The surface in question lies on 1-methylthio-D-xylulose 5-phosphate methylsulfurylase from Actinomycetota. It is made mostly of loops, one near the start of the chain and another toward its end, with a few strand residues and a bit of helix alongside.

The target sequence, which may be one domain of the protein: MSTSKYHVTQDEPHRWRNVEELVYKDEDGDATFKDVTRRVLFGEEHQEGMEVRYFEVDAGGHTTLEKHEHTHLVIPIKGKGSCLVGDEVLPLAIHDLVYVPSWAWHQFRAAESEVLGFLCMVKVKRDRPTLPTSEELTQMQSNPEVAAFIRY

The starting binder, a 71-residue minibinder with three helices: QTARERIADAIDRQTRHLREALGDAVADAFEAEAEDRLDEALGGGDDFPSEKEAFDLMIKVKQLFYWTLFN

A model of the two together, with the target as the first chain:
């Protein structure tokens, strides 16, 4: 058995064999995220009902500020950063466990000088994310800690 | 440049990237949905009646782009 459907191996730390990287550089403000790449590790072809992705956020970058019905299970595995879940800003340590419940605002940010990499597990069949409206941003910004953290 | 024109330009850039990254079928589907949303939001007008309505549509367009790219 030269290849196992049960085993996805790395050829370098946080780089998996035969896993394509999805990259977008936003030079014009067309995206809600900054300096994020994604690799799908387990997906629909594994018929698990769950999808496992690895996200890497370059230093000073951030994911989209969003909410949605589906949940996230997140495990930081590389570097340094922080996240917003609901109205709490939380420092991340490698191998912490982060649960993003339904409809909680959330965003992940790499440290200013260091990358952040994390595993993210979601259900395959999931709703599209909701971005904040002007009114929702104003409400979030009434909390000074949240205001200082969010990027949009 | 009008808000309509800025949003149309963003859709064009997003569509071009999706075509390069994910192929014609994905890009065509994105473009069709994004343009339908733009047309619906304008309701036959030449531009948006307010900055709020333009902002809200741009949020929806960015949401669709993000979903299409990373889902």
């Amino acid at each position: 058995m030269s290849t196992s459907k049960y085993h996805v191996t790395q050829d370098e730390p946080h780089r998996w064999r035969n896993v394509e990287e999805l990259v977008y550089k936003d030079e014009d403000g067309d995206a809600t995220f900054k300096d994020v790449t994604r690799r799908v590790l387990f997906g629909e072809e594994h018929q698990e009902g769950m999808e496992v992705r690895y996200f890497e956020v370059d230093a000073g970058g951030h994911t989209t500020l969003e909410k949605h019905e589906h949940t996230h299970l997140v495990i930081p595995i590389k570097g340094k950063g922080s996240c917003l879940v609901g109205d709490e800003v939380l420092p991340l340590a490698i191998h912490d466990l982060v649960y993003v419940p339904s409809w909680a605002w959330h965003q992940f940010r790499a440290a200013e000088s260091e990358v952040l990499g994390f595993l993210c597990m979601v259900k395959v069949k999931r709703d599209r994310p909701t971005l904040p409206t002007s009114e929702e941003l104003t409400q979030m910004q009434s909390n000074p800690e949240v205001a200082a953290f969010i990027r949009y | 440049q009008t808000a309509r024109e800025r949003i149309a330009d963003a859709i064009d850039r997003q569509t071009r990237h999706l075509r390069e990254a994910l192929g014609d079928a994905v890009a065509d589907a994105f473009e069709a949905e994004a343009e339908d949303r733009l047309d619906e939001a304008l309701g036959g007008g030449d531009d948006f009646p307010s900055e709020k309505e333009a902002f809200d549509l741009m949020i929806k367009v960015k949401q669709l782009f993000y979903w299409t790219l990373f889902n």

Every structure and every effect on binding here is computed, and none has been measured. Each step alters the working design, meaning the best one so far, and is judged against it.

We begin with K52→F and I59→M, both in the binder's third helix. The model cannot place the starting binder reliably, so neither old residue has a known partner. Taken as a whole, the variant is predicted to bind about as tightly as the start. It too lacks a dependable placement, and the working design stays as it is.

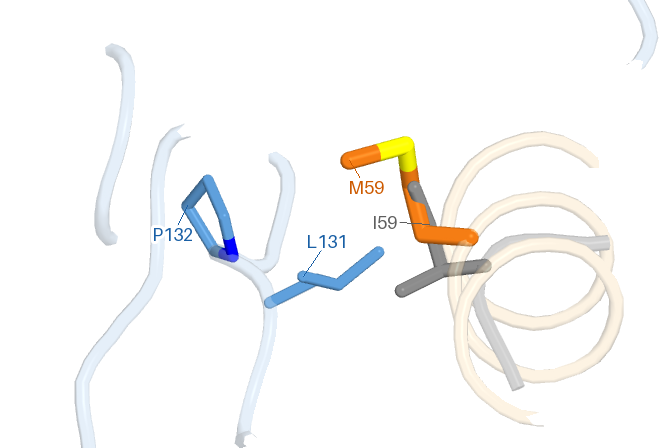
Binder I59→M near target L131 and P132, with the old side chain in gray, the new one in orange and target residues in blue. In every panel, a dashed line is a polar contact in that particular model; the text follows the consensus of the predictions, so the two can differ.

The next step pairs I59→M with F70→M, at the far end of the same helix, again with no old contacts to go on. This binder is a far stronger predicted hit and becomes the working design. It now has a defined seat: M59 lies against target L131 and P132, while M70 nestles among target L22, F33 and F55 and makes a backbone hydrogen bond to target R38. A flexible methionine may fit that hydrophobic pocket better than a rigid ring. Since M59 brought no gain alongside F52, I suspect position 70, but it is never changed alone.

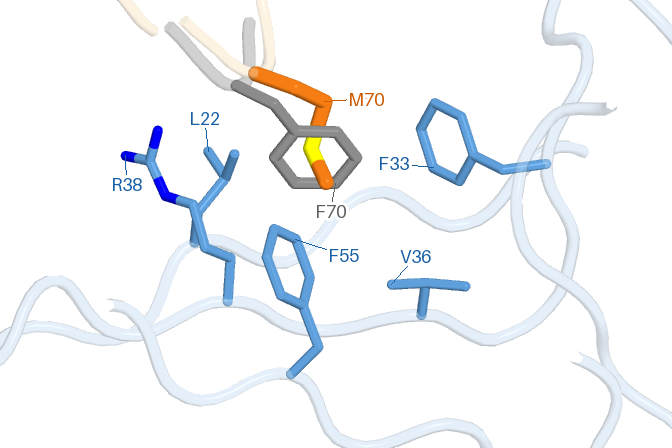
Binder F70→M with target L22, F33, V36, R38 and F55.

Now come F55→Y and L64→I in the third helix. The binder's F55 rests on target S134, L137 and Y152, and its L64 only grazes target R128. The pair leaves the modelled complex about as stable as before and is not kept. Y55 retains only L137, and I64 remains marginal. Binder K52 picks up target S134, while binder D56 and M59 lose target T133 and P132, respectively. This edge of the interface seems to tolerate some rearrangement.

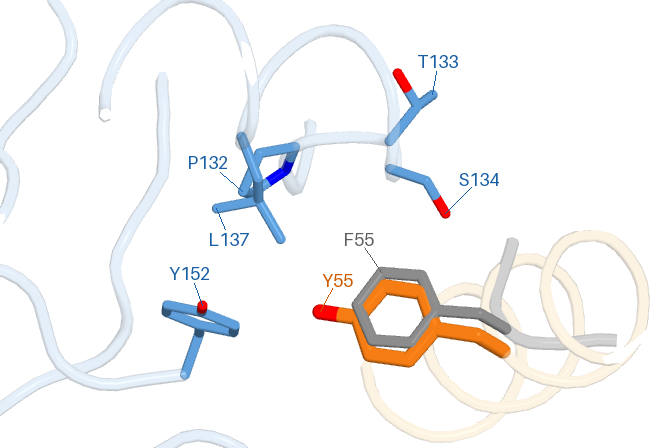
Binder F55→Y with target P132, T133, S134, L137 and Y152.

F55→D is then tried with M59→I, changing the ring on target S134, L137 and Y152 and the methionine on target L131 and P132. The model suggests this variant may well bind less tightly than the working design. D55 finds no lasting partner and I59 reaches only L131. Binder D56 also loses target T133 and its hydrogen bond to the S134 backbone, and binder R13 no longer rests on target D30. A small charged group is probably a poor cover for this largely nonpolar patch, though the isoleucine may share the blame.

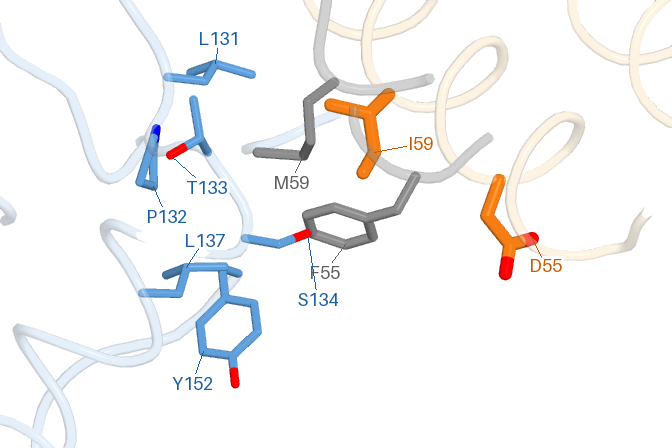
Binder F55→D and M59→I with target L131, P132, T133, S134, L137 and Y152.

K62→L and Y66→T sit a turn apart on the third helix. Binder K62 hydrogen-bonds to the backbone of target G29 and lies along D30 and T32. Binder Y66 touches target F33, T64, E66 and P129 and hydrogen-bonds to that glutamate. The result is a far weaker predicted hit, which the model can no longer position with confidence. Removing a large ring and both side chains' original hydrogen-bonding groups plausibly empties the middle of the interface, but I cannot divide the damage between the two.

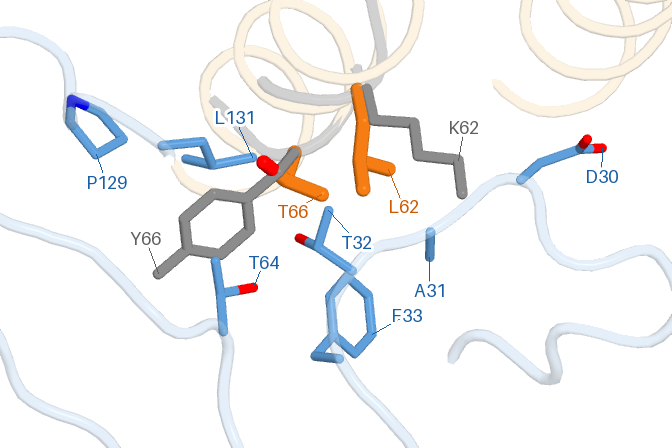
Binder Y66→T and K62→L, laid onto the earlier design's pose, with target D30, A31, T32, F33, T64, P129 and L131.

M59→A, on its own, trims the binder side chain that spans target L131 and P132. The substitution is predicted to destabilize the complex. Alanine keeps L131 but misses P132, and binder F55 loses target Y152. Isoleucine also fell short of P132, so the methionine's reach is probably what counts.

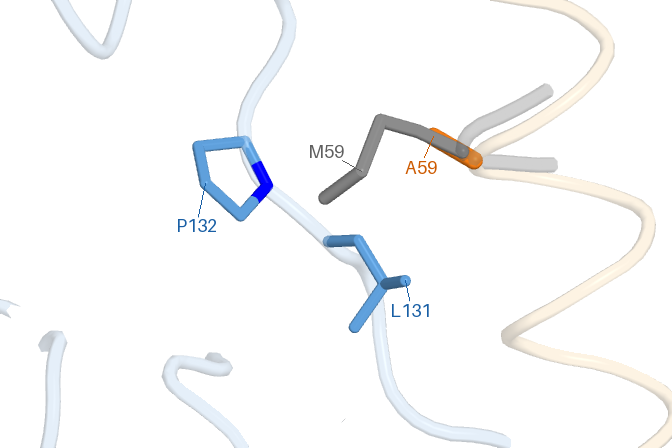
Binder M59→A with target L131 and P132.

The following step combines A10→V and Y66→F. Binder A10, in the first helix, just brushes target D30, while the Y66 ring sits among target F33, T64, E66 and P129 with its hydroxyl bonded to E66. This variant is expected to bind less tightly than the working design. F66 keeps the same neighbours but cannot make the hydrogen bond. V10 now presses on D30, and binder Q14 and F65 lose their packing against it. Either the missing hydroxyl or crowding at the aspartate could be responsible.

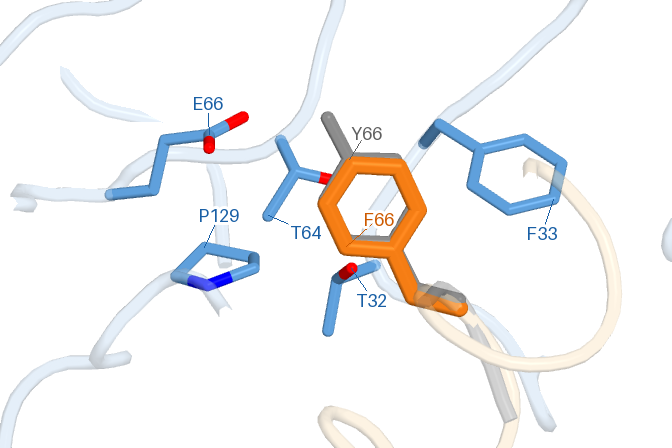
Binder Y66→F with target T32, F33, T64, E66 and P129.

R13→H and W67→L act on opposite sides of the site. Binder R13, in the first helix, forms salt bridges with target D28 and D30, and binder W67, in the third, lies along target R126 through P129. The binder carrying both is a weaker predicted hit. H13 touches D28 and hydrogen-bonds to target D26, but the salt bridges are gone. L67 covers only R128 and P129, adding a backbone hydrogen bond to R128. Binder E33 loses its salt bridge to R128, and some new packing around target F33 and P129 does not compensate. Lost charge pairing and a smaller side chain are both plausible costs.

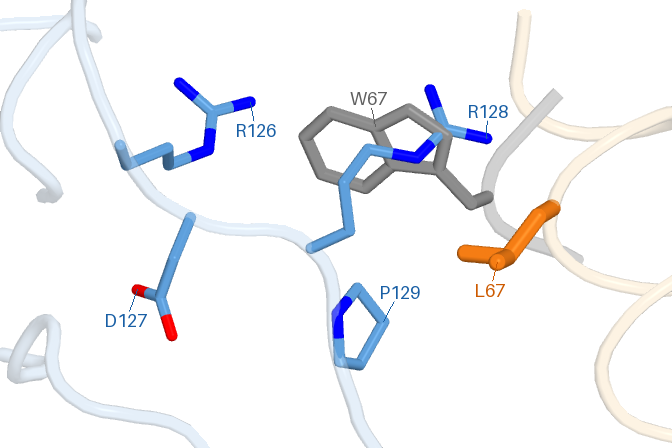
Binder W67→L with target R126, D127, R128 and P129.

K52→P changes a residue near the start of the binder's third helix that scarcely reaches target S134. It is predicted to stabilize the complex, and the variant becomes the working design. Proline makes just as little contact, so the interface offers no explanation. Proline is often comfortable in a helix's first turn, and it may steady the binder's own backbone.

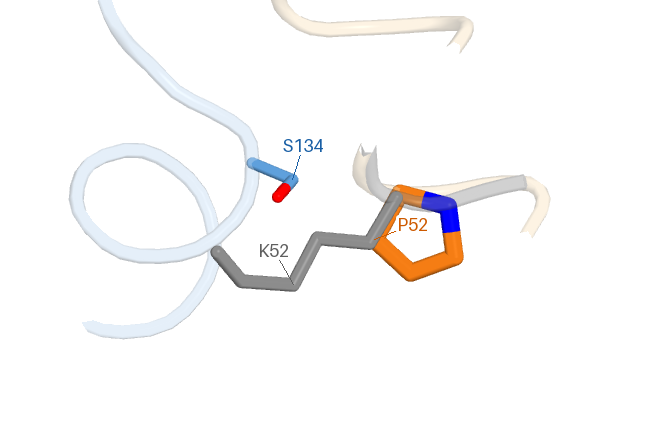
Binder K52→P with target S134.

Next are E33→D and P52→L. Binder E33, in the second helix, forms a salt bridge with target R128, and P52 sits at the fringe by target S134. The prediction is that this variant binds less tightly than the working design. The shorter D33 hardly reaches the arginine, L52 stays peripheral, and binder Q63 loses its packing on target P129. The broken salt bridge and the loss of the proline could each contribute.

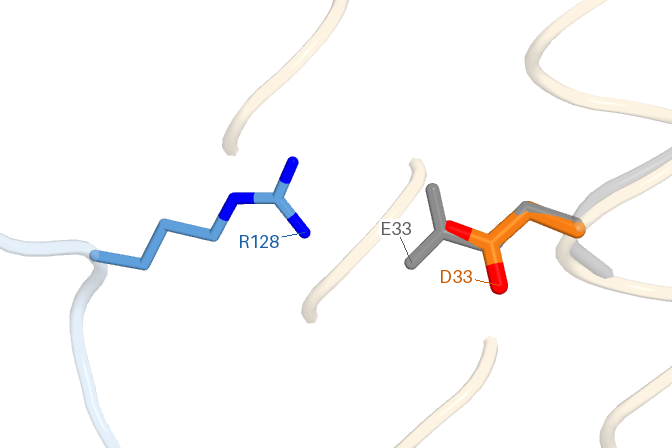
Binder E33→D with target R128.

E33→Q comes with N71→E, altering the partner of target R128 and the binder's terminal residue, which hydrogen-bonds to target R126. This binder is a comparable predicted hit and is not adopted. Q33 has no persistent contact, but E71 takes over the salt bridge to R128. Binder Q63 and W67 gain hydrogen bonds to the target backbone, while binder R13 loses its bridge to target D28 and binder H17 leaves target Y24. My reading is that R128 can accept an acid from either position.

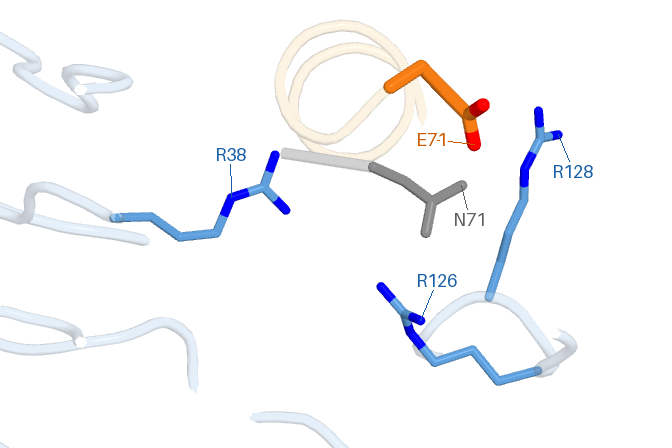
Binder N71→E with target R38, R126 and R128.

A25→D, in the second helix, and L57→A, in the third, change binder residues that make no regular contact with the target. Together they are computed to stabilize the complex, and both are carried forward. Neither new residue engages the target either, and the only addition is binder M59 reaching target T32. The benefit may come indirectly, through how the helices settle, and cannot be assigned to one substitution.

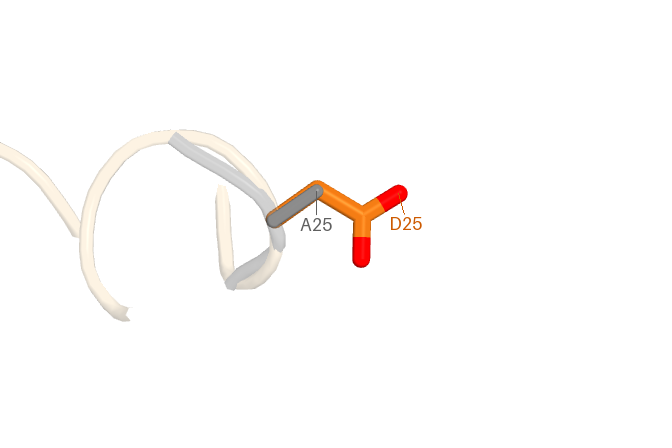
Binder A25→D, with no target residue close enough to be drawn.

D56→Q and M70→Y lie toward opposite ends of the third helix. Binder D56 touches target T133 and hydrogen-bonds to both the backbone and the side chain of S134, while binder M70 occupies the pocket of target L22, F33 and F55. This variant is predicted to bind far less tightly than the working design. Q56 loses its hold altogether. Y70 keeps the backbone bond to target R38 but lies against P129 instead of the pocket, and the salt bridge from binder E33 to target R128 disappears. Two anchors seem to go at once. The displaced tyrosine fits the idea that rings suit this pocket poorly.

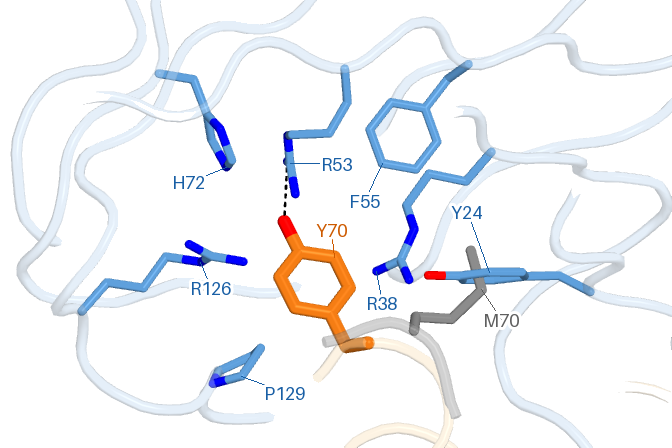
Binder M70→Y with target Y24, R38, R53, F55, H72, R126 and P129.

E33→N, alone, replaces the binder glutamate paired with target R128. It gives a weaker predicted hit. The short, neutral asparagine makes no sustained contact, and binder N71 loses its hydrogen bond to target R126. With no replacement acid at position 71, this is the cleanest evidence that the charge pair helps.

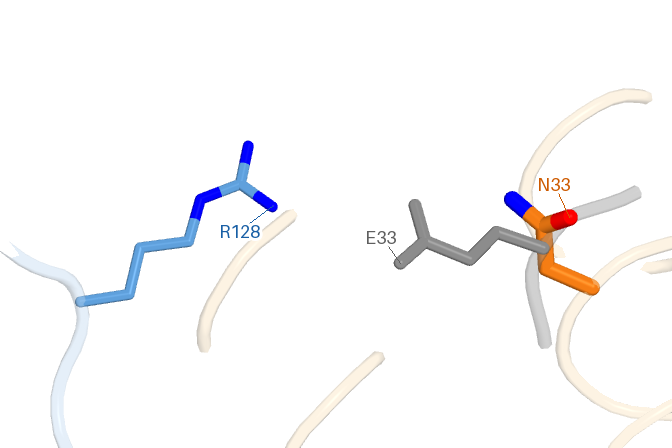
Binder E33→N with target R128.

R13→H returns with E33→S, changing the binder residues that form salt bridges to target D28 and D30 and to target R128. The pair destabilizes the modelled complex. H13 touches only D28, and S33 has no stable partner. Binder Q14 lets go of target D30 and binder H17 of target Y24. New contacts from binder Q63, F65 and W67 apparently cannot make up for losing charge pairs on both flanks.

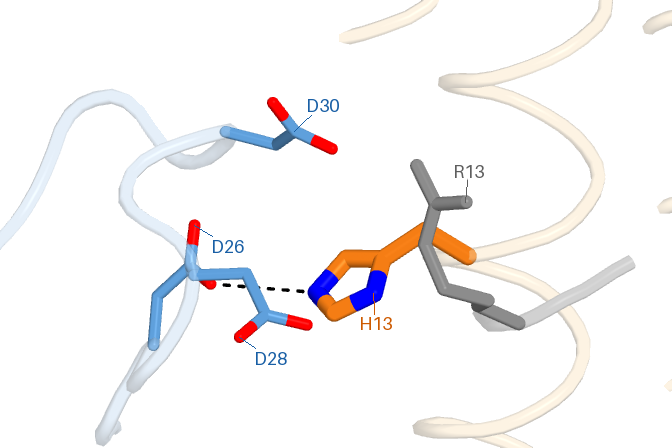
Binder R13→H with target D26, D28 and D30.

E33→D is tried again, now with F65→I. The glutamate pairs with target R128, and binder F65, in the third helix, rests on target Y24, D30 and A31. Binding is predicted to be far weaker than for the working design. D33 fails to hold the arginine, and I65 keeps only D30. Binder Q14 trades its bond to the D30 backbone for bonds to target Y24, D26 and D30, while binder R13 no longer rests on D30 and binder M59 leaves target T32. The earlier D33 variant suffered less, which hints that the ring matters, although the backgrounds differ.

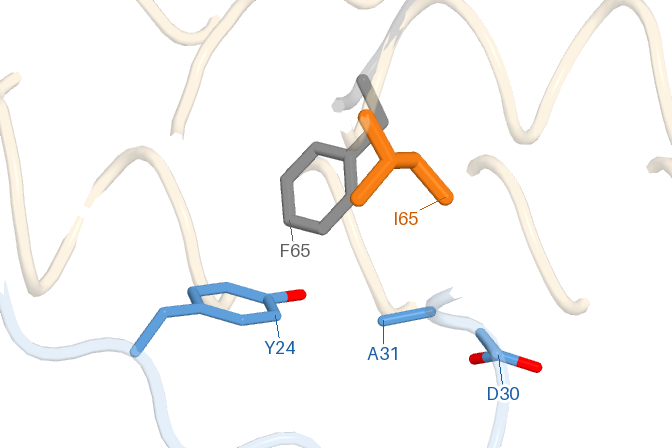
Binder F65→I with target Y24, D30 and A31.

The best design overall therefore carries A25→D, K52→P, L57→A, I59→M and F70→M. It is predicted to bind far better than the start, with a confidently modelled interface.

Its sequence: QTARERIADAIDRQTRHLREALGDDVADAFEAEAEDRLDEALGGGDDFPSEPEAFDAMMKVKQLFYWTLMN

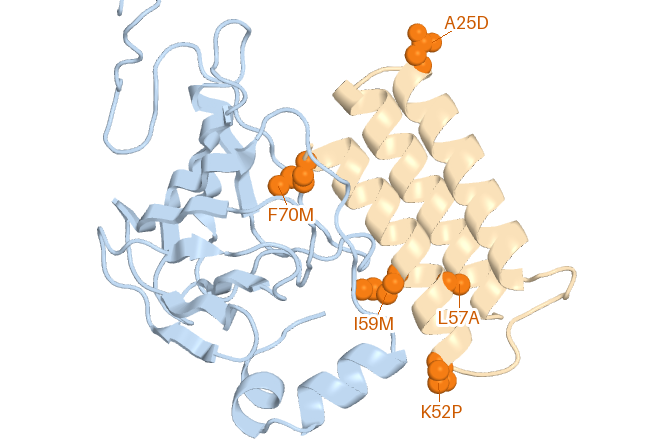
The whole final complex, with the target in pale blue, the binder in pale orange and side chains that differ from the start as orange spheres.

The predictions favor a binder whose third helix carries most of the interface. They favor methionine at 70 for the pocket of target L22, F33 and F55, and methionine at 59 to reach target L131 and P132. Aromatic side chains suit binder positions 55, 65, 66 and 67, with tyrosine at 66 able to bond to target E66. Binder D56 and K62 supply hydrogen bonds to the target's backbone. On the flanks, the favored arrangement is arginine at 13 facing target D28 and D30, and glutamate at 33, or perhaps 71, facing target R128. Proline at 52 and the D25 and A57 pair appear to help indirectly.

The models argue against shortening 59, leaving target R128 without an acid that reaches it, shrinking the aromatics, putting an acid at 55 or placing a ring at 70. The first two warnings have support from single substitutions, while the others rest on paired changes and are less certain.